# Mutating a minibinder against a DUF1579 domain-containing protein

The surface this binder covers consists mostly of β-strands and their adjoining loops, offering open backbone edges alongside aromatic, aliphatic and charged side chains. It belongs to a DUF1579 domain-containing protein from Planctomycetota, and the sequence used may be just one domain of it.

Target sequence: MDPDKPDRSEGAITASGNAVLYRWSHGGKEHNGKMEFAGQPAALRASWVDTFHAAEGLTLHGFLQHGVMHLFGTYPAGNGVEWGWQIEVDTRDRESFGLRMFNVVPAEGPVPAVALLATR

Starting binder, 70 residues: SASADGFISSLANLLSRLTGRSVEELKEILRRALKNGKIKVYFFSPDPEDRDEDGRPKMIEVVFRPEDAD

In silico complex, binder last:
């Protein structure tokens, strides 16, 4: 495998009501996740479980501001310290939307964890 | 349910409720992205030792398509 290129896989995704569910496999292991949204633009909530990043699940809270959805929650990192998880969904551009998630490590701040850009 | 059309409609409606953006604009973005294979998610490794030669987290690129069995 070329170390300068990402490993590649394929997955399946569905959306229903207020939830997005997905599954994918890599290296003979299966992964899946679900994100479910609730609330309203001033007081958004989401629950997320993802066997790759968030197997225990976490709850996020946030808001919509100027066309960008911001969500944040904390989770136990396994060393007695809580870390943060930050999600941004940006739909301001008429030709695209983006999703970015960050693992917020106390000493380092936001570290990229998930990225999506959907463009025409 | 229909695979691609159902997914596009459901996700566009969800995003529209969350962001206030037009459902039809969101459908068009999703339609084009799906047609071009651009519903891609990059999962970055959480393991601090799982790094490429530039010291960046290794990543897995996953191309998602609607579930055919919907």
């Amino acid at each position: 495998m070329d170390p300068d290129k990402p490993d590649r896989s394929e997955g399946a995704i569905t959306a229903s009501g207020n939830a997005v569910l997905y599954r994918w496999s890599h290296g003979g292991k299966e992964h899946n996740g679900k994100m479910e949204f609730a609330g309203q633009p001033a007081a958004l909530r989401a629950s997320w479980v993802d066997t790759f990043h968030a197997a225990e699940g976490l709850t996020l809270h946030g808001f919509l501001q100027h066309g960008v959805m911001h969500l944040f929650g904390t989770y136990p990192a396994g060393n007695g310290v809580e870390w943060g998880w930050q999600i941004e969904v940006d739909t301001r551009d008429r030709e695209s939307f983006g999703l970015r998630m960050f693992n917020v490590v106390p000493a380092e701040g936001p570290v990229p964890a998930v990225a999506l850009l959907a463009t025409r | 349910s229909a695979s691609a059309d159902g997914f596009i409609s459901s996700l566009a409606n969800l995003l529209s409720r969350l962001t206030g953006r037009s459902v039809e604009e969101l459908k068009e973005i999703l339609r084009r992205a799906l047609k071009n294979g651009k519903i891609k998610v990059y999962f970055f490794s959480p393991d601090p030792e799982d790094r490429d030669e530039d010291g960046r987290p290794k990543m897995i690129e996953v191309v998602f398509r609607p579930e055919d069995a919907d």

The binder meets this surface with two helices and two strands. Its first strand pairs with the target backbone at Ala113 and Ala115, its second runs along target Asp7 to Ile13, and its helices cover a patch that includes target Phe37 and Phe97. Every structure and effect on binding described here is a computed estimate, presumably sensible but never measured. Each round mutates the reference, meaning the best binder so far, and is judged against it.

1. Mutating phenylalanine 64 to tyrosine gives a predicted loss. On the second strand, either ring lies against target Gly11, Ala12, Ile13, Tyr22 and Trp24. The unchanged contacts do not explain the result, though the added hydroxyl may be costly to bury in such nonpolar surroundings.

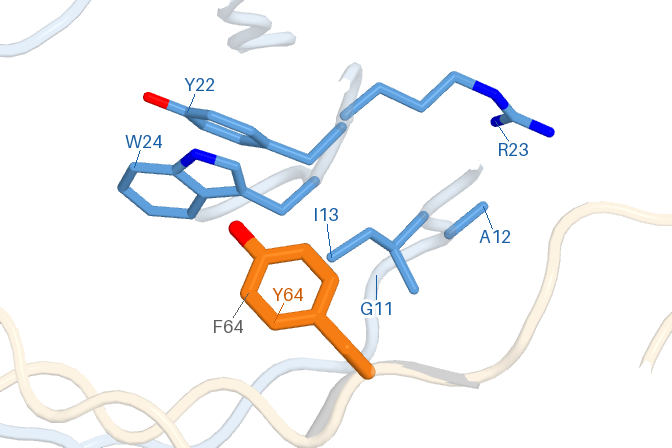
Binder phenylalanine 64 (gray) to tyrosine (orange), with target residues including Ile13, Tyr22 and Trp24 in blue. Here and below, any dashes link polar atoms that lie close in one sampled model; the description keeps to bonds found in a majority of the models.

2. With tyrosine 42 to asparagine and aspartate 68 to proline, the modelled interface improves. Position 42, on the first strand, keeps its backbone hydrogen bond to target Ala115 but no longer rests against that residue. Loop position 68 has no lasting target contact in either form. Proline might stiffen the loop, but no new contact explains the gain and neither mutation can take the credit alone. Both enter the reference.

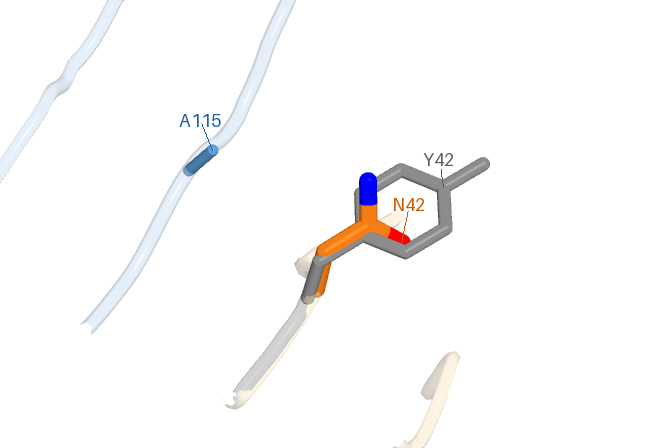
Binder tyrosine 42 to asparagine, beside target Ala115.

3. Arginine 32 to glutamate, together with valine 63 to threonine, leaves the prediction about level. Position 32, on the second helix, touches target Arg120 with either charge, and the glutamate forms no salt bridge. Position 63 keeps its backbone hydrogen bonds to target Ser9 and Gly11. Neither mutation is kept.

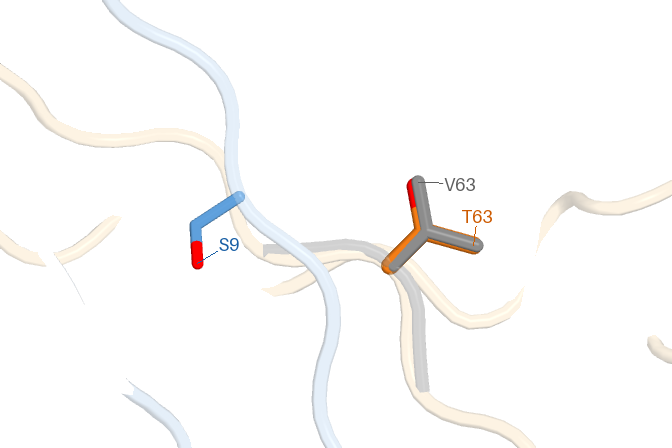
Binder valine 63 to threonine, beside target Ser9.

4. On its own, valine 63 to threonine brings no appreciable predicted change. This second-strand position holds the target through its backbone, and both side chains are β-branched and suit a strand, which probably makes them interchangeable. The reference retains valine.

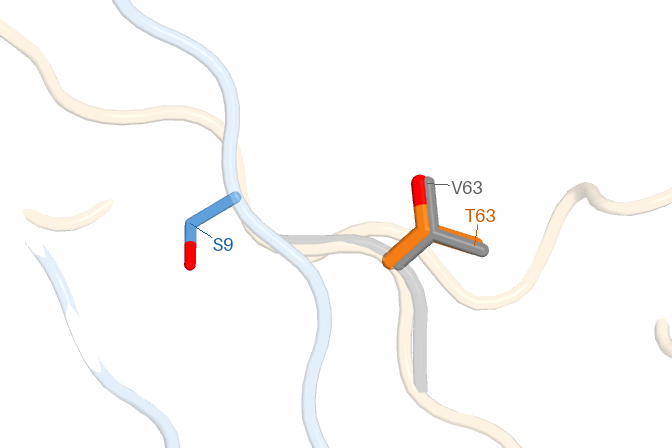
Valine 63 to threonine on the binder, with target Ser9.

5. When serine 9 to asparagine accompanies valine 63 to threonine, the modelled interface is much the same. Binder position 9, on the first helix, makes no persistent target contact before or after, and the strand pairing at 63 holds. The reference stands.

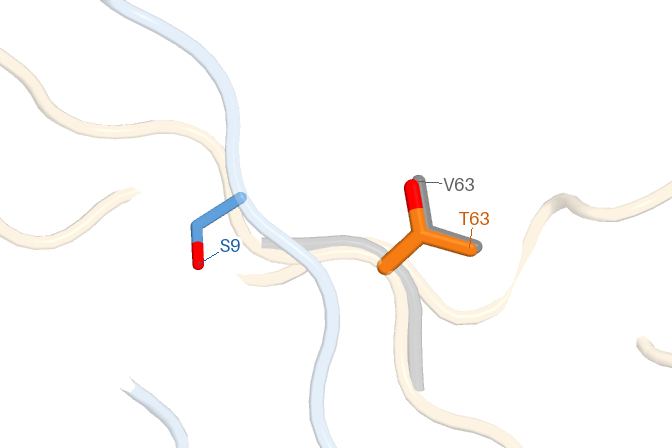
Target Ser9 and the binder's valine 63 to threonine mutation.

6. Changing isoleucine 60 to histidine makes the modelled interface deteriorate. The isoleucine, on the second strand, nestles among target Trp24, His26 and Phe52. Histidine leaves the tryptophan and phenylalanine and hydrogen-bonds to target Ser9 and the backbone of Ser25, while binder Pro46 loses touch with target Phe52 and His53. The new polar bonds apparently cannot repay the lost nonpolar packing.

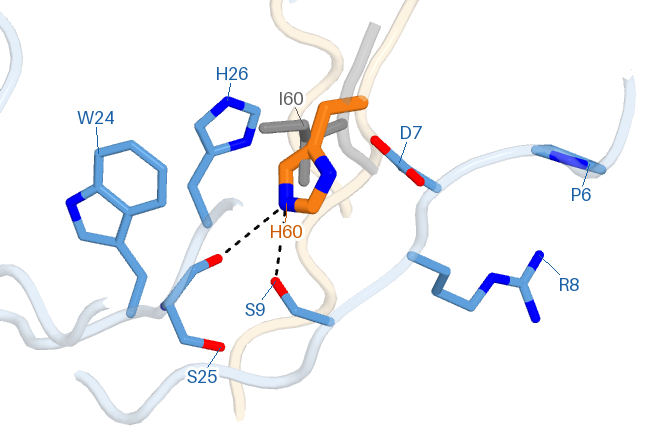
Binder isoleucine 60 to histidine, with target residues including Ser9, Trp24, Ser25 and His26.

7. Proline 66 to tyrosine produces a large predicted loss. The proline, at the end of the second strand, only grazes target Ile13, yet the mutant cannot be placed reliably on the target. Proline's constrained backbone may shape this stretch, or the larger ring may not fit.

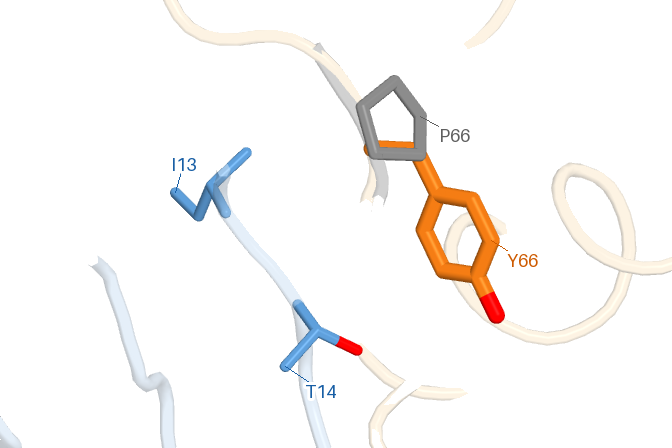
Binder proline 66 to tyrosine, near target Ile13 and Thr14.

8. Pairing serine 3 to alanine with valine 63 to threonine yields neither a predicted gain nor a loss. Position 3, early in the first helix, has no stable target partner, and position 63 pairs as before. Small shifts elsewhere, such as binder Ala33 meeting target Ala118, bring no net benefit, and the pair is set aside.

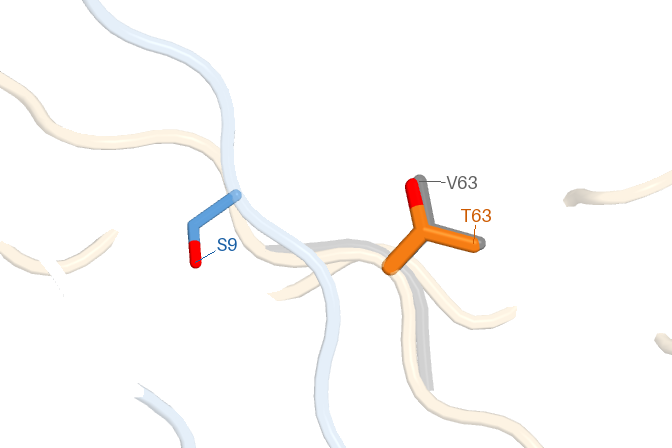
The binder's valine 63 to threonine mutation, next to target Ser9.

9. After glutamate 61 to aspartate and arginine 65 to tyrosine, the modelled interface deteriorates. Both second-strand positions keep their backbone pairing, but the shorter aspartate loses the salt bridge to target Arg8. The tyrosine gains a hydrogen bond to target Glu10, while farther away binder Arg21 lets go of target Asp93 and Arg94. The broken salt bridge is a plausible cause, although the two mutations are not separated.

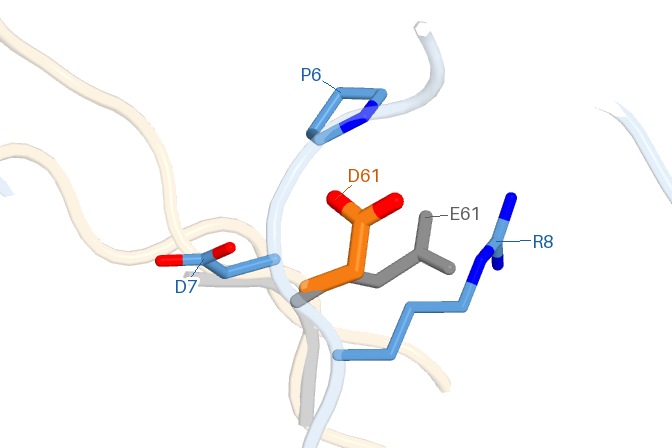
Binder glutamate 61 to aspartate, with target Pro6, Asp7 and Arg8.

10. Phenylalanine 44 to leucine is a predicted loss. The phenylalanine lies across target Pro112, Ala113 and Val114, with its backbone bonded to target His53 and Ala113. Leucine merely brushes target Phe52 and His53, and binder Val41 and Asn42 lose their contacts too. The broad ring seems to help seat the whole first strand.

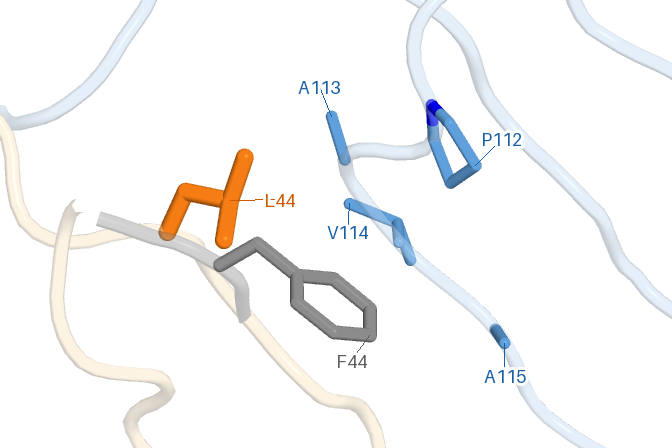
Binder phenylalanine 44 to leucine, along target Pro112 to Ala115.

11. Switching valine 62 to threonine causes the modelled interface to deteriorate. Threonine gains a hydrogen bond to target Ser9 but gives up valine's contact with target Trp24, which binder Ile60 also loses. Adjacent side chains on a strand point opposite ways, so a swap tolerated at 63 probably costs more at 62 because this one faces the tryptophan.

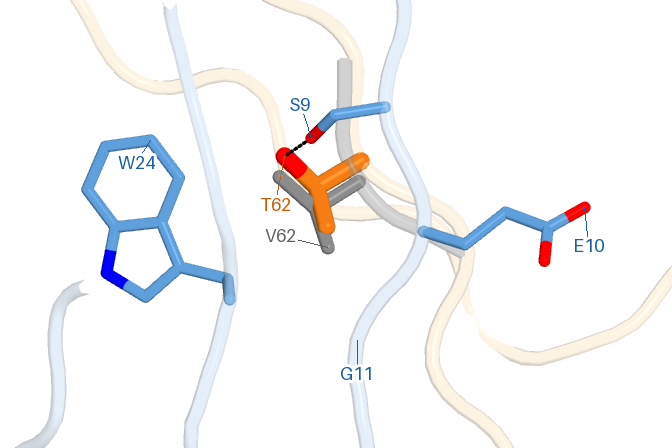
Binder valine 62 to threonine, with target Ser9, Glu10, Gly11 and Trp24.

12. For leucine 30 to glutamate, the predicted loss is large. Both side chains reach from the second helix to target Phe97, although neighbouring binder Ile29 slips off target Ala118 in the mutant. The likely penalty is a negative charge partly stripped of water against a hydrophobic ring.

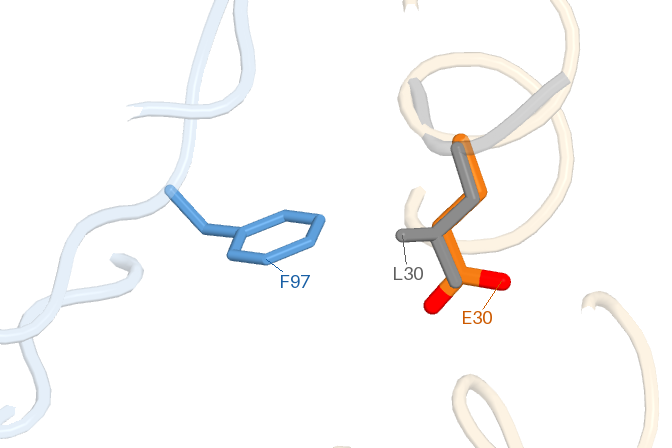
Binder leucine 30 to glutamate, beside target Phe97.

13. With serine 10 to phenylalanine and phenylalanine 64 to threonine, the modelled interface deteriorates sharply, and no dependable bound arrangement emerges. In the reference, binder Ser10 on the first helix hydrogen-bonds to the backbone of target Ala15, and binder Phe64 fills the space by target Ile13, Tyr22 and Trp24. Crowding at the first site, a cavity at the second, or both could be responsible.

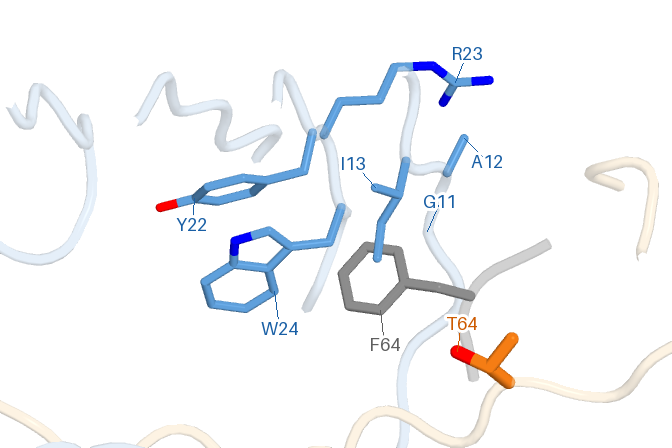
Binder phenylalanine 64 to threonine, with target residues including Ile13, Tyr22 and Trp24.

14. Mutating methionine 59 to proline gives a predicted gain. Either residue only skims target Asp7, and the new contacts appear elsewhere: binder Phe43 reaches target Tyr22, binder Phe44 meets target Ala115, and binder Pro57 touches target Val111. Proline may fix the start of the second strand in a shape that seats its surroundings better. This design becomes the reference.

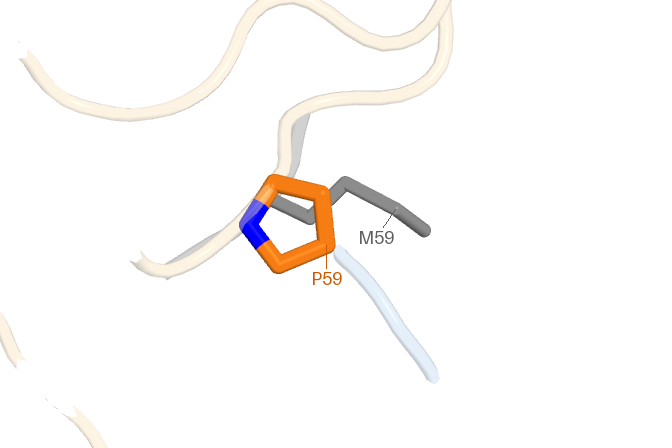
Binder methionine 59 to proline, with no target residue near enough to show.

15. Isoleucine 29 to leucine, combined with isoleucine 60 to glutamate, brings a large predicted loss. On the second helix, the leucine stays against target Phe97 but loses target Glu95 and Ala118. The glutamate trades target Trp24 and Phe52 for hydrogen bonds to target Ser9 and His26. This echoes round 6 and suggests that position 60 needs a nonpolar side chain, though either mutation may contribute.

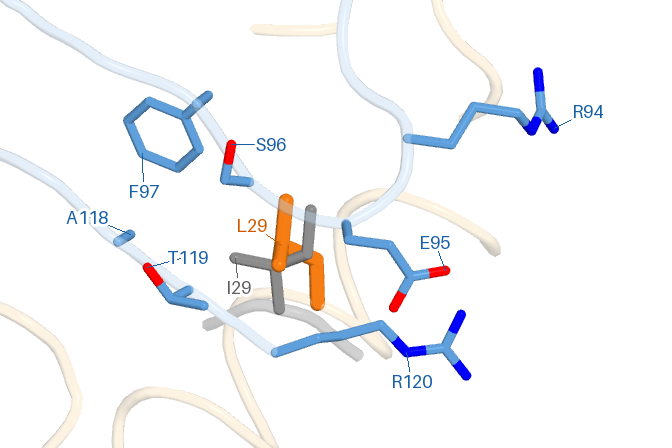
Binder isoleucine 29 to leucine, with target residues including Glu95, Phe97, Ala118 and Arg120.

16. Taken alone, arginine 32 to glutamate leaves the modelled interface essentially unchanged. Opposite charges might be expected to help, but the contact with target Arg120 again forms no salt bridge, perhaps because water screens the pair. Arginine stays in the reference.

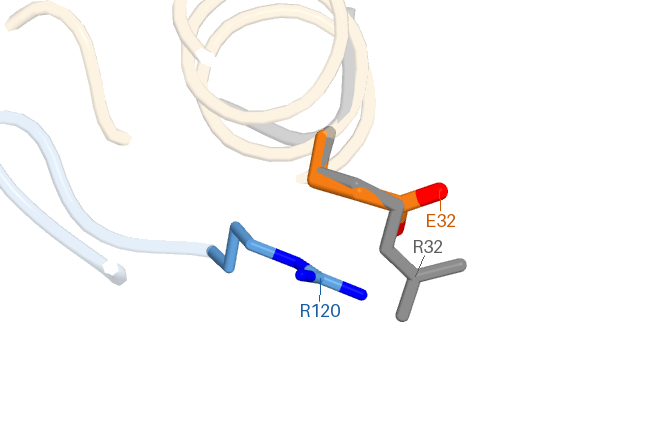
Binder arginine 32 to glutamate, beside target Arg120.

17. Serine 3 to alanine, by itself, is predicted to be neutral. Alanine generally favors helices, but neither residue engages the target consistently here, and the mutation is not carried forward.

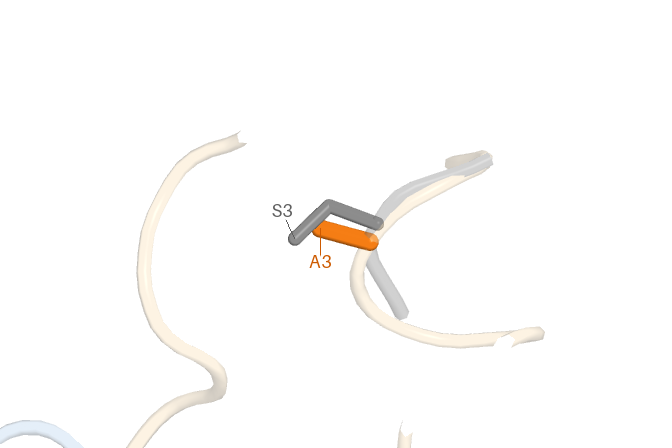
Binder serine 3 to alanine, with no target residue close enough to appear.

18. Under valine 41 to leucine and valine 63 to threonine, the modelled interface deteriorates severely. Position 41, on the first strand, moves from target Leu116 to target Val114, while binder Phe44 loses target Ala115 and binder Arg51 loses its salt bridge to target Glu108. Since the threonine was neutral on the previous reference, the leucine is the likelier cause, possibly because its longer side chain displaces the strand.

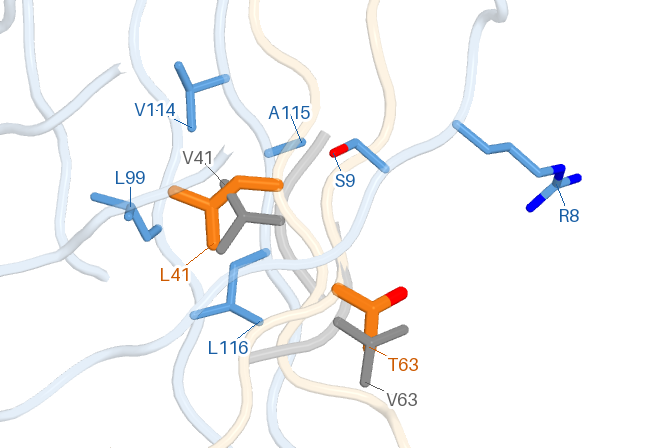
Binder valine 41 to leucine and valine 63 to threonine, with target residues including Ser9, Val114 and Leu116.

19. Arginine 21 to tyrosine plus phenylalanine 64 to tyrosine results in a large predicted loss. From the loop between the helices, the arginine hydrogen-bonds to the target backbone at Thr91, Asp93, Arg94 and Ser96, whereas tyrosine just leans on target Thr91. Binder Ile29 and Leu30 also come off target Phe97. Position 64 keeps its contacts, and its mutation alone cost less in round 1, so the lost arginine bonds probably add to the damage.

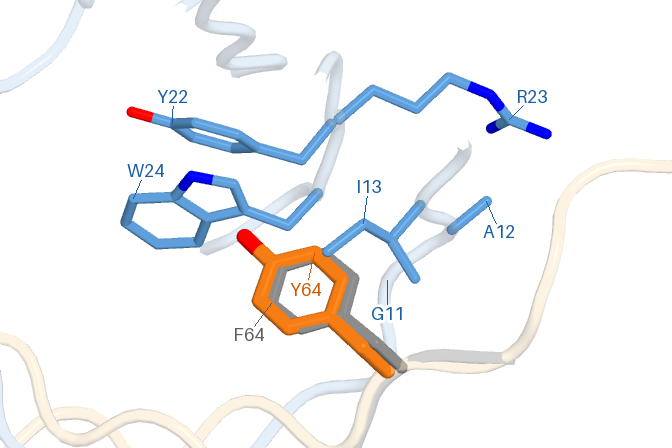
Binder phenylalanine 64 to tyrosine, among target Gly11 to Ile13 and Tyr22 to Trp24.

The best design is the reference from round 14, carrying tyrosine 42 to asparagine, methionine 59 to proline and aspartate 68 to proline. It shows a large predicted gain over the start, and its interface is modelled with confidence.

Final binder: SASADGFISSLANLLSRLTGRSVEELKEILRRALKNGKIKVNFFSPDPEDRDEDGRPKPIEVVFRPEPAD

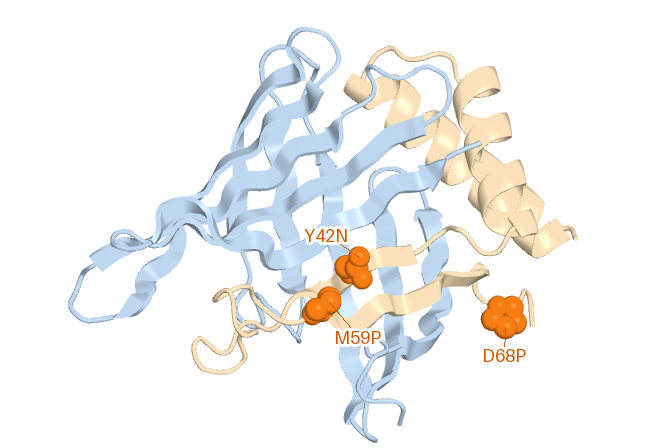
The final complex, with the target pale blue, the binder pale orange and the side chains that differ from the start as orange spheres.

Against this target, the predictions favor a binder that pairs with both strand edges and supports that pairing with well-fitted nonpolar side chains. On the binder's second strand, Ile60, Val62 and Phe64 gather around target Trp24. On its first, Phe43 joins that aromatic cluster, position 44 prefers phenylalanine to leucine, and position 41 appears to prefer compact valine. Binder Leu30 supplies a hydrophobic partner for target Phe97.

The polar residues that seem worth keeping are binder Arg21, for the target loop backbone, Glu61, for its reach to target Arg8, and the small Ser10 beside target Ala15, although each was changed only alongside another mutation. The predictions also favor binder prolines at 59 and 66, and Pro68 together with Asn42, which suggests that backbone shape matters even where side chains make little contact. Binder positions 3, 9, 32 and 63 tolerate the substitutions tried. The main thing to avoid is a polar or charged group facing the target's aromatic patches: in these models, new hydrogen bonds there do not make up for lost packing.